Substitutions in an antibody Fv against FMN-dependent NADPH-azoreductase

The target is FMN-dependent NADPH-azoreductase: MKNVLFIYGSLREQSSSKALTLALADRLGDQCIVTIAQIGDLPHFNSDIERNGAVTTFVDQIAAADGIVIVTPEYNYSVPGPLKNAIDWASRPALNSVFKGKPVFVISVSAGALGGVRAQAHLKYILNGMLAQVYPAPEIVVAHSIAAVEDGIFANVATLDFAAENLSGFFDVLDAREAAPE

The starting Fv, numbered sequentially along its heavy (H:) and light (L:) chains: VH: EVQLVESGGGLVKPGGSLRLSCAASGFDIEVHFMHWVRQTPEKRLEWVATIRLNPSKTYFPDSVKGRFTISRDNAKNSLYLQMNSLRAEDTAVYYCARNGVPFGPSRYYGDLVWGQGTTVTVSS VL: DIVMTQTPLSLSVTPGQPASISCKSSQRVVYNDGKNVLNWYLQKPGQSPQLLIYYASNRASGVPDRFSGSGSGTDFTLKISRVEAEDVGVYYCMQRLGSSFTFGGGTKVEIK

A model of the two together, with the target as the first chain:
Amino acid sequence: MKNVLFIYGSLREQSSSKALTLALADRLGDQCIVTIAQIGDLPHFNSDIERNGAVTTFVDQIAAADGIVIVTPEYNYSVPGPLKNAIDWASRPALNSVFKGKPVFVISVSAGALGGVRAQAHLKYILNGMLAQVYPAPEIVVAHSIAAVEDGIFANVATLDFAAENLSGFFDVLDAREAAPE
Amino acid sequence: EVQLVESGGGLVKPGGSLRLSCAASGFDIEVHFMHWVRQTPEKRLEWVATIRLNPSKTYFPDSVKGRFTISRDNAKNSLYLQMNSLRAEDTAVYYCARNGVPFGPSRYYGDLVWGQGTTVTVSS
Amino acid sequence: DIVMTQTPLSLSVTPGQPASISCKSSQRVVYNDGKNVLNWYLQKPGQSPQLLIYYASNRASGVPDRFSGSGSGTDFTLKISRVEAEDVGVYYCMQRLGSSFTFGGGTKVEIK
Repeated sequence: MKNVLFIYGSLREQSSSKALTLALADRLGDQCIVTIAQIGDLPHFNSDIERNGAVTTFVDQIAAADGIVIVTPEYNYSVPGPLKNAIDWASRPALNSVFKGKPVFVISVSAGALGGVRAQAHLKYILNGMLAQVYPAPEIVVAHSIAAVEDGIFANVATLDFAAENLSGFFDVLDAREAAPE
Repeated sequence: EVQLVESGGGLVKPGGSLRLSCAASGFDIEVHFMHWVRQTPEKRLEWVATIRLNPSKTYFPDSVKGRFTISRDNAKNSLYLQMNSLRAEDTAVYYCARNGVPFGPSRYYGDLVWGQGTTVTVSS
Repeated sequence: DIVMTQTPLSLSVTPGQPASISCKSSQRVVYNDGKNVLNWYLQKPGQSPQLLIYYASNRASGVPDRFSGSGSGTDFTLKISRVEAEDVGVYYCMQRLGSSFTFGGGTKVEIK
């Protein structure tokens, strides 16, 4: 059974990216071994300091994953600072990091009408630059995402169904690859 | 350091109720599938409850369905097992458990992170 | 519920001799990727169960090569090629197909 790492880009307790991530991981939890990354404990990236336990754990999660699902909100037209910081820690060494060759599925959310499409585009650009294998799928952007959350639970069934169906295609690719040798 | 510490076990009469608690440390229970597993005096291991990432998705074997409830409190990082209508056959050591993750010492599918256990005795 | 039946219930072995434990499931425990979702555990006295074999035949890290698992579908076997004193305890098979999991009844292994 394949290992899938889920990463969400918000530190807020009541965030729509967190709620969607947990709902997808739960929906797909019978099809993979689920790991949810905790990026809130990562120090600010600084190449002068040694990795602490939280950084080591995060890098190990990526290394062990057969595929990664990232759910990003959009903050100021781009990826959130904490998410970019996590990527910065895991992007070393350049061009030969744990992201190299790693299958990644990207989803974005926003409170606004555009569903974080700009953050999604930036994240895909970043991932491609690190030689990750961004999975080609219809763009999954979740507009008005706050309205989809009830008491911290993502409740929009149609959105969950659509995302889960597209993730099934991603999971088929993971099954065909097995663990990447690179 | 990952730890699971159970409490709330004790002696209870048939038909009674008991609530078990499991305090987790070193990880966030909200992002893991959590379980209760019991070991009878005859050394049989029996799964008794699962709670998924959506806390309304709970699962039980037929032997306890309708009598046991699993829940969690994310703010306290704690898991609970409410046991009602207890019977003599519910006598066991109850373990809190978390799914393994694909790294570290519990990294294989089907591996579990086990707590210390708490003893429940149901007798007159 | 999937019922797991282990035989024998207990096994008394002379040190250095082989041992074999059978596990039969009431249903096939094969995931749709072809993997047998059947694990073997050893519970030593005073300890929680520790994983020996996953996916029917793969040894977990640190498990000696004298332990081997085989079988598929509904019939599975754990073999110990040379039983040592540290192998004493109760052995369990477990299936983890879907949202539930069930254990075999256990096999107590002891040294003559």

All structures and binding effects here come from computer modelling, not from measurement.

Round 1. Q: What do H:Glu30→Tyr in CDR-H1 and H:Leu53→Arg in CDR-H2 do to the starting baseline?

A: The variant is expected to be a far weaker binder. In the baseline, H:Glu30 forms a salt bridge with target Lys18, and H:Leu53 rests against target Leu22, Ala25 and Asp26. The variant cannot be placed reliably, so lost charge pairing and nonpolar packing are only inferred causes.

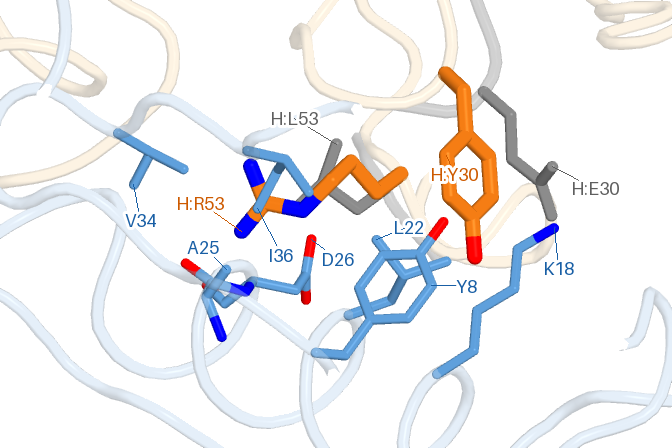
H:Glu30→Tyr and H:Leu53→Arg, overlaid on the earlier pose near target Lys18, Leu22 and Asp26, with old side chains gray, new ones orange and target residues blue. Each close-up shows one of several predicted models, with close polar atoms joined by dashes; only those that persist from model to model count as bonds in the text.

Round 2. Q: What about H:Phe33→Thr in CDR-H1 with H:Leu53→Thr?

A: Again, a much weaker binder is expected, with no dependable pose. H:Phe33 grazes target Asp26 and Gly29, beside the patch that H:Leu53 covers. Smaller, more polar threonines may cover this helical surface poorly, though neither substitution is tested alone.

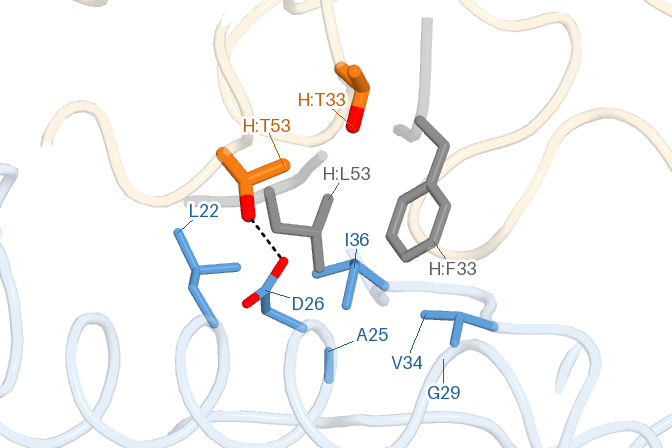
H:Phe33→Thr and H:Leu53→Thr with target Leu22, Asp26 and Gly29.

Round 3. Q: How does H:Glu30→Tyr fare alone?

A: It is enough to make the Fv a far weaker binder in prediction, and its placement is uncertain. Neutral tyrosine cannot keep the salt bridge to target Lys18, which suggests that the acid is useful despite the like charge of target Glu13 nearby.

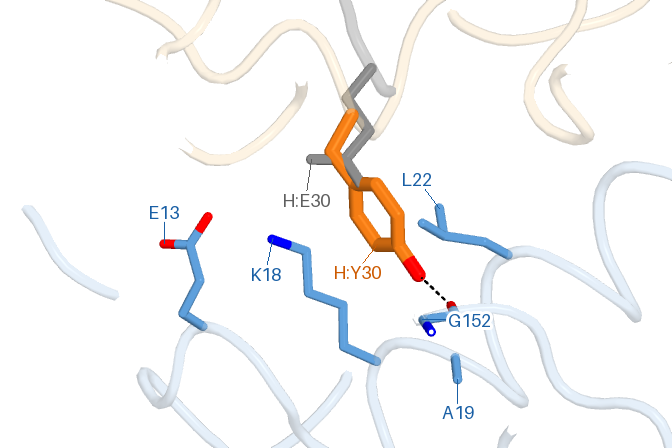
H:Glu30→Tyr with target Glu13, Lys18 and Leu22.

Round 4. Q: What follows from H:Asp28→Thr in CDR-H1 and H:Val101→Gln in CDR-H3?

A: This pair is expected to give a much weaker binder. Beforehand, H:Asp28 hydrogen-bonds to target Gln38 and H:Val101 lightly touches target Thr35. Afterward there is no trustworthy structure, and the two effects cannot be separated.

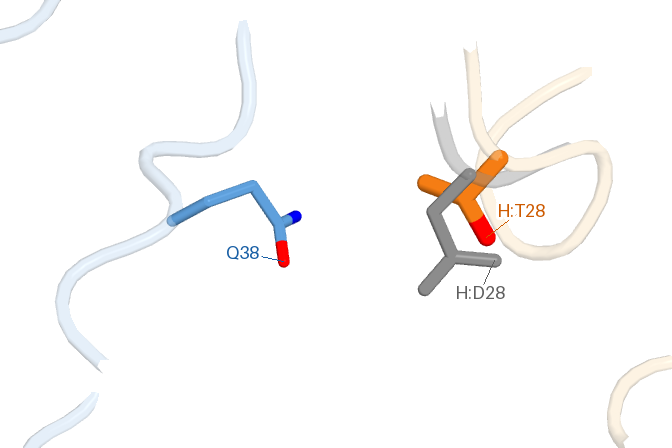
H:Asp28→Thr beside target Gln38.

Round 5. Q: And H:Asp28→Gln by itself?

A: The Fv is expected to be a stronger binder and becomes the baseline. The longer, neutral glutamine gives up the hydrogen bond to target Gln38 and only brushes that residue, so the contacts do not explain the gain.

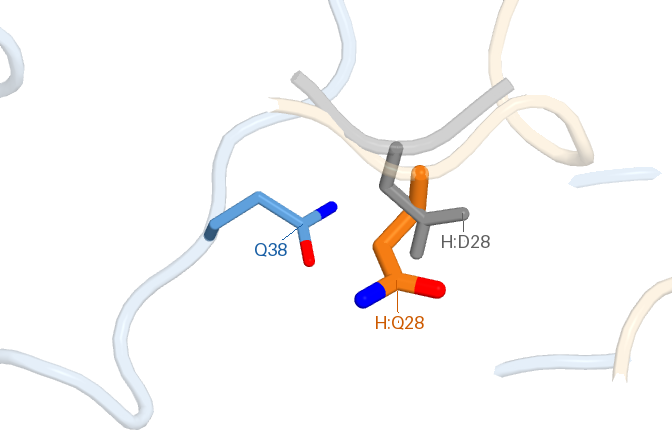
H:Asp28→Gln beside target Gln38.

Round 6. Q: What happens with L:Lys35→Arg in CDR-L1 and L:Tyr55→Arg in CDR-L2?

A: The prediction is a far weaker binder. Where lysine hardly reaches, L:Arg35 packs against target Met1, hydrogen-bonds to its backbone and forms a salt bridge with target Glu178. However, L:Arg55 loses tyrosine's light touch on target Met1 and Ile33, and L:Tyr31 loses its hydrogen bond to the target Asp30 backbone. These losses may outweigh the additions.

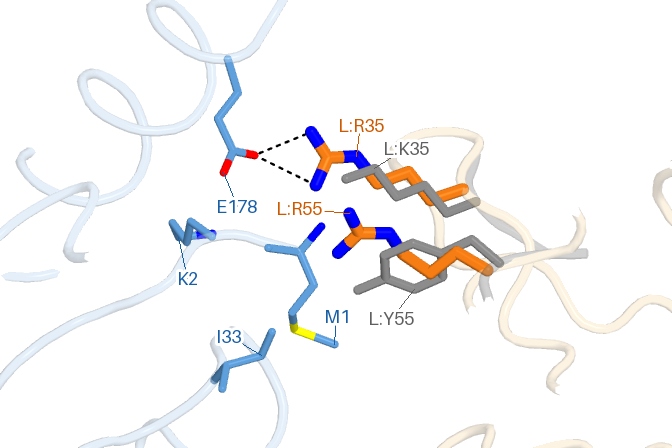
L:Lys35→Arg and L:Tyr55→Arg with target Met1, Ile33 and Glu178.

Round 7. Q: How do H:Tyr109→Trp in CDR-H3 and L:Lys35→Val compare with the baseline?

A: They are expected to make a much weaker binder. Tryptophan still lies against target Met1 and Ile33, and valine skims Met1, but the Fv shifts. H:Phe103 no longer packs against target Gln61, and L:Tyr31 loses its bond to target Asp30. The larger ring could drive the shift, although the valine may contribute.

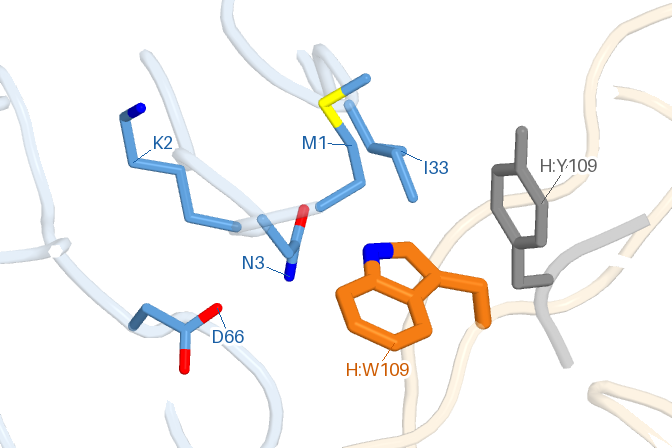
H:Tyr109→Trp near target Met1 and Ile33, with the old binder overlaid on the new pose.

Round 8. Q: What does H:Glu30→Tyr do with H:Gln28 in place?

A: As in round 3, a far weaker binder is expected, and no reliable pose emerges. The baseline glutamate still pairs with target Lys18, so the same explanation fits, though tyrosine's bulk could also matter.

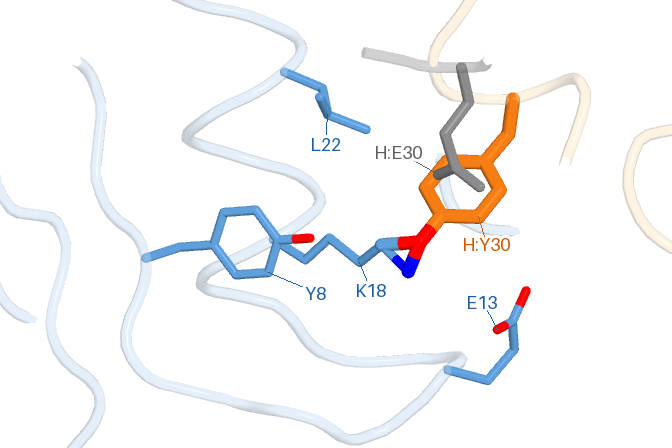
H:Glu30→Tyr with target Tyr8, Glu13, Lys18 and Leu22.

Round 9. Q: What comes of H:Phe103→Ser and H:Tyr108→Pro, both in CDR-H3?

A: The result is expected to be a far stronger binder, and both substitutions enter the baseline. Serine abandons phenylalanine's packing against target Thr57 and Gln61 and just grazes target Asp60. H:Tyr108 has no lasting contact, whereas the H:Pro108 backbone hydrogen-bonds to target Asn3. H:Pro105 gains packing against target Ala63, as does H:Leu53 against target Leu22. Against this, L:Tyr31 loses its bond to target Asp30 and L:Asp33 nears the like charge of target Asp175. Proline may stiffen the loop while serine gives it room to settle, but the credit belongs to the pair.

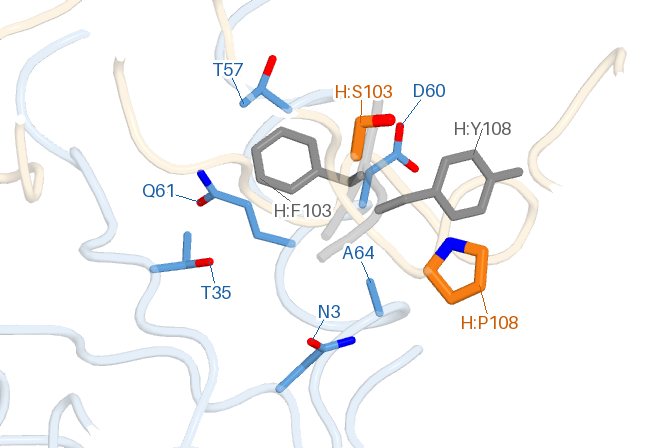
H:Phe103→Ser and H:Tyr108→Pro with target Asn3, Thr57, Asp60 and Gln61.

Round 10. Q: What if H:Gln28→Asp restores the starting residue?

A: Predicted binding is about the same, and the baseline stays. The hydrogen bond to target Gln38 returns, and H:Glu30 packs against target Leu22 again. Glutamine's earlier advantage seems to depend on the rest of the design.

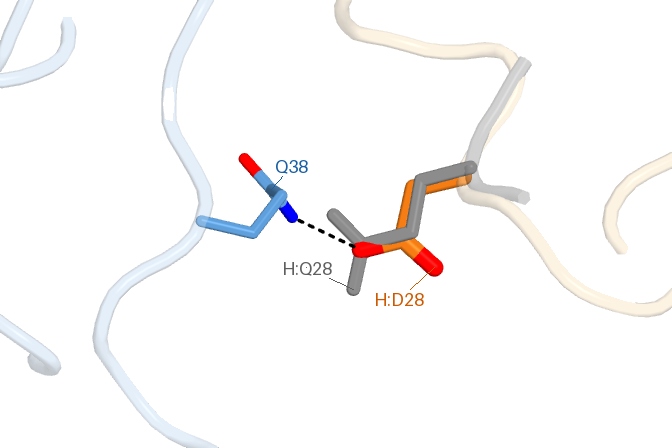
H:Gln28→Asp beside target Gln38.

Round 11. Q: What is the effect of H:Phe33→Lys with L:Gly98→Asn in CDR-L3?

A: A much weaker binder is expected. Phenylalanine sits against target Gly29 and glycine brushes target Asp30, but neither replacement holds a contact. H:Arg52 also loses its salt bridge to target Asp30, while L:Tyr31 trades packing against target Gln31 for a bond to the Asp30 backbone. A flat ring plausibly suits the surface at Gly29 better than a flexible, charged chain.

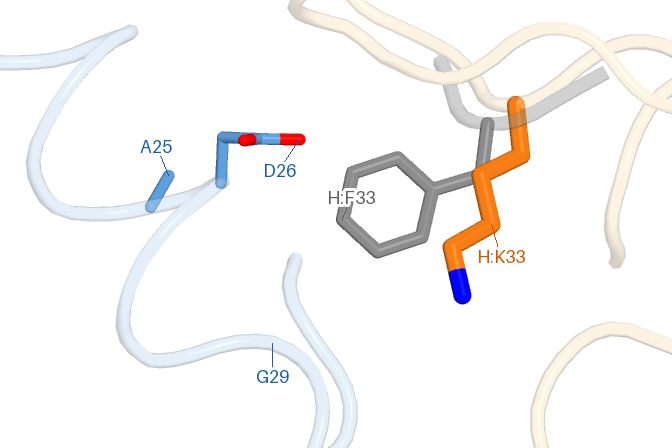
H:Phe33→Lys with target Ala25, Asp26 and Gly29.

Round 12. Q: How does H:Val101→His fare?

A: It is expected to give a weaker binder. Both side chains pack against target Thr35, but L:Tyr55 now loses its packing and hydrogen bond with target Met1. The bulkier histidine may disturb how the light chain sits.

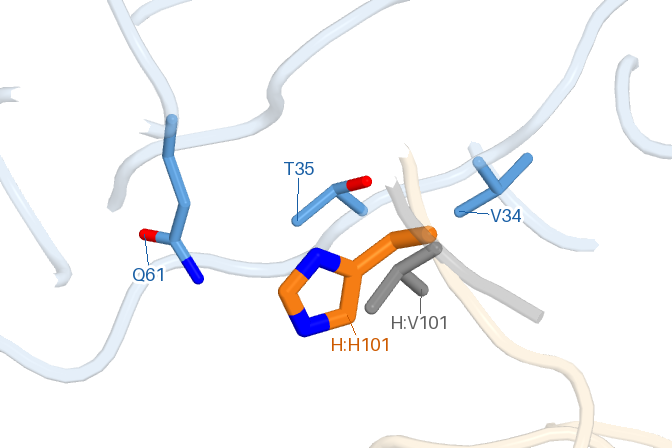
H:Val101→His with target Val34, Thr35 and Gln61.

Round 13. Q: What about H:Gln28→Asp together with H:Lys57→Asn in CDR-H2?

A: This Fv is expected to be a stronger binder, and both substitutions carry forward. Asparagine replaces lysine's salt bridge to target Asp26 with a hydrogen bond and packing. H:Arg52 also loses its salt bridge there but settles against target Gly29, and H:Leu53 reaches target Ile36. H:Asp28 bonds to target Gln38 and packs against it alongside H:Val31. Since H:Gln28→Asp alone changes little in round 10, the shorter asparagine probably drives the gain by allowing a closer fit.

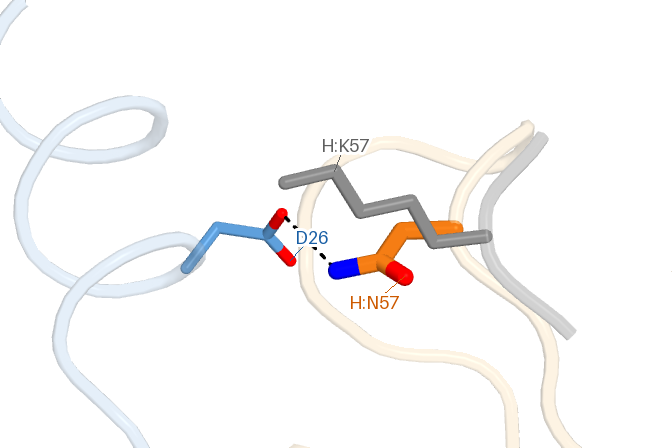
H:Lys57→Asn beside target Asp26.

Round 14. Q: What do H:Ser103→Val and H:Asp111→Asn do in CDR-H3?

A: The expectation is a weaker binder. Valine only skims target Asp60, Gln61 and Ala64, and neither residue at H:111 makes steady contact. Despite some new packing elsewhere, H:Pro102, H:Pro105 and H:Pro108 lose their respective holds on target Ala64, Ala63 and Asn3, suggesting a less well seated loop.

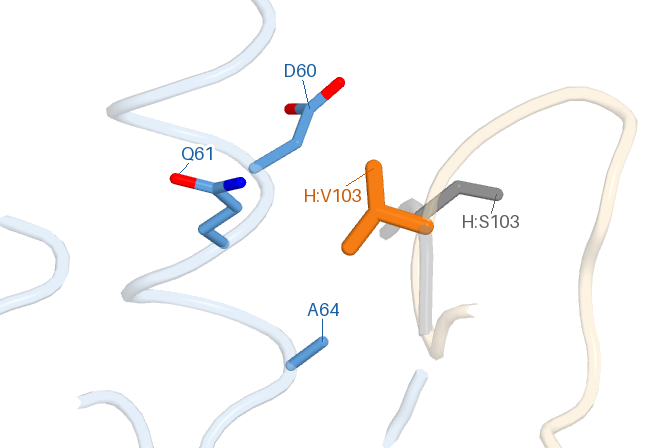
H:Ser103→Val with target Asp60, Gln61 and Ala64.

Round 15. Q: What happens with H:Gly104→Arg in CDR-H3 and L:Tyr31→Arg in CDR-L1?

A: The variant is expected to be a far weaker binder. H:Arg104 turns a faint touch on target Asp60 into a salt bridge, and L:Arg31 bonds to the target Met1 backbone. Yet tyrosine's packing and hydrogen bond with target Gln31 disappear, as does H:Pro102's packing against target Ala64. Losing either the ring or glycine's flexibility could be responsible.

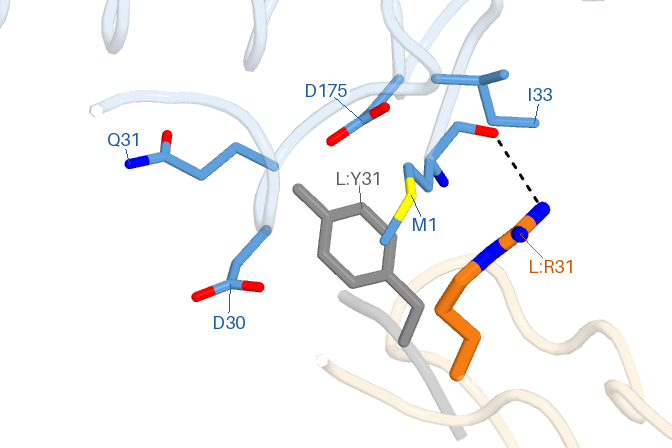
L:Tyr31→Arg with target Met1, Asp30 and Gln31.

Round 16. Q: How does H:Val31→Phe in CDR-H1 compare?

A: It is expected to bind about as well as the baseline, which is kept. Phenylalanine retains valine's packing against target Ile36 and Gln38 and extends to target Tyr8, Lys18 and Leu22. H:Asp28 loses its hydrogen bond to target Gln38, so gains and losses may cancel.

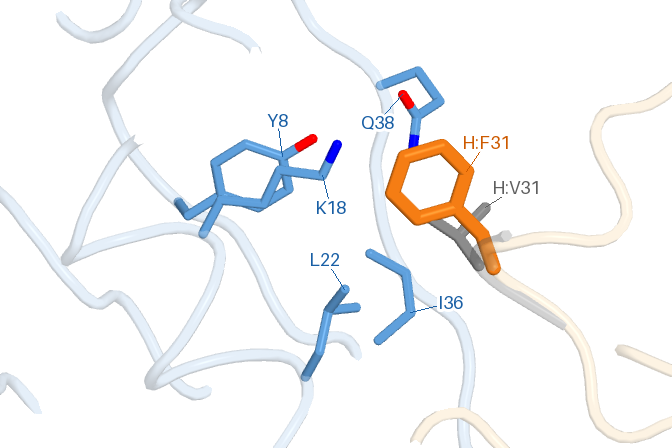
H:Val31→Phe with target Tyr8, Lys18, Leu22, Ile36 and Gln38.

The best design overall comes from round 13 and is expected to be a far stronger binder than the start, with a confidently modelled interface. It carries H:Lys57→Asn, H:Phe103→Ser and H:Tyr108→Pro, with H:Asp28 restored.

Its sequence: VH: EVQLVESGGGLVKPGGSLRLSCAASGFDIEVHFMHWVRQTPEKRLEWVATIRLNPSNTYFPDSVKGRFTISRDNAKNSLYLQMNSLRAEDTAVYYCARNGVPSGPSRPYGDLVWGQGTTVTVSS VL: DIVMTQTPLSLSVTPGQPASISCKSSQRVVYNDGKNVLNWYLQKPGQSPQLLIYYASNRASGVPDRFSGSGSGTDFTLKISRVEAEDVGVYYCMQRLGSSFTFGGGTKVEIK

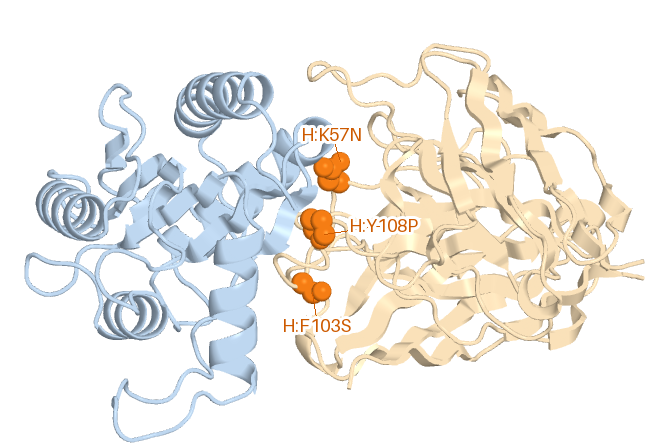
The final complex, with the target pale blue, the binder pale orange and side chains that differ from the start as orange spheres.

What does this target want from a binder? Along the target helix from Lys18 to Asp30, the predictions favor an acid at H:30 for Lys18 and a short, neutral amide at H:57 for Asp26. The favored designs also keep nonpolar H:Leu53, aromatic H:Phe33 and positive H:Arg52 there, and L:Tyr31 and L:Tyr55 by target Met1, although none of these is tested alone. In CDR-H3, the predictions favor compact valine at H:101 against target Thr35, and small H:Ser103 together with H:Pro108, in a loop whose prolines meet target Asn3, Ala63 and Ala64. H:28 accepts aspartate or glutamine, and H:31 valine or phenylalanine.

The predictions disfavor tyrosine at H:30, histidine at H:101, and combinations that unseat CDR-H3 or replace interface aromatics with long, positive side chains, even when the variant gains a salt bridge.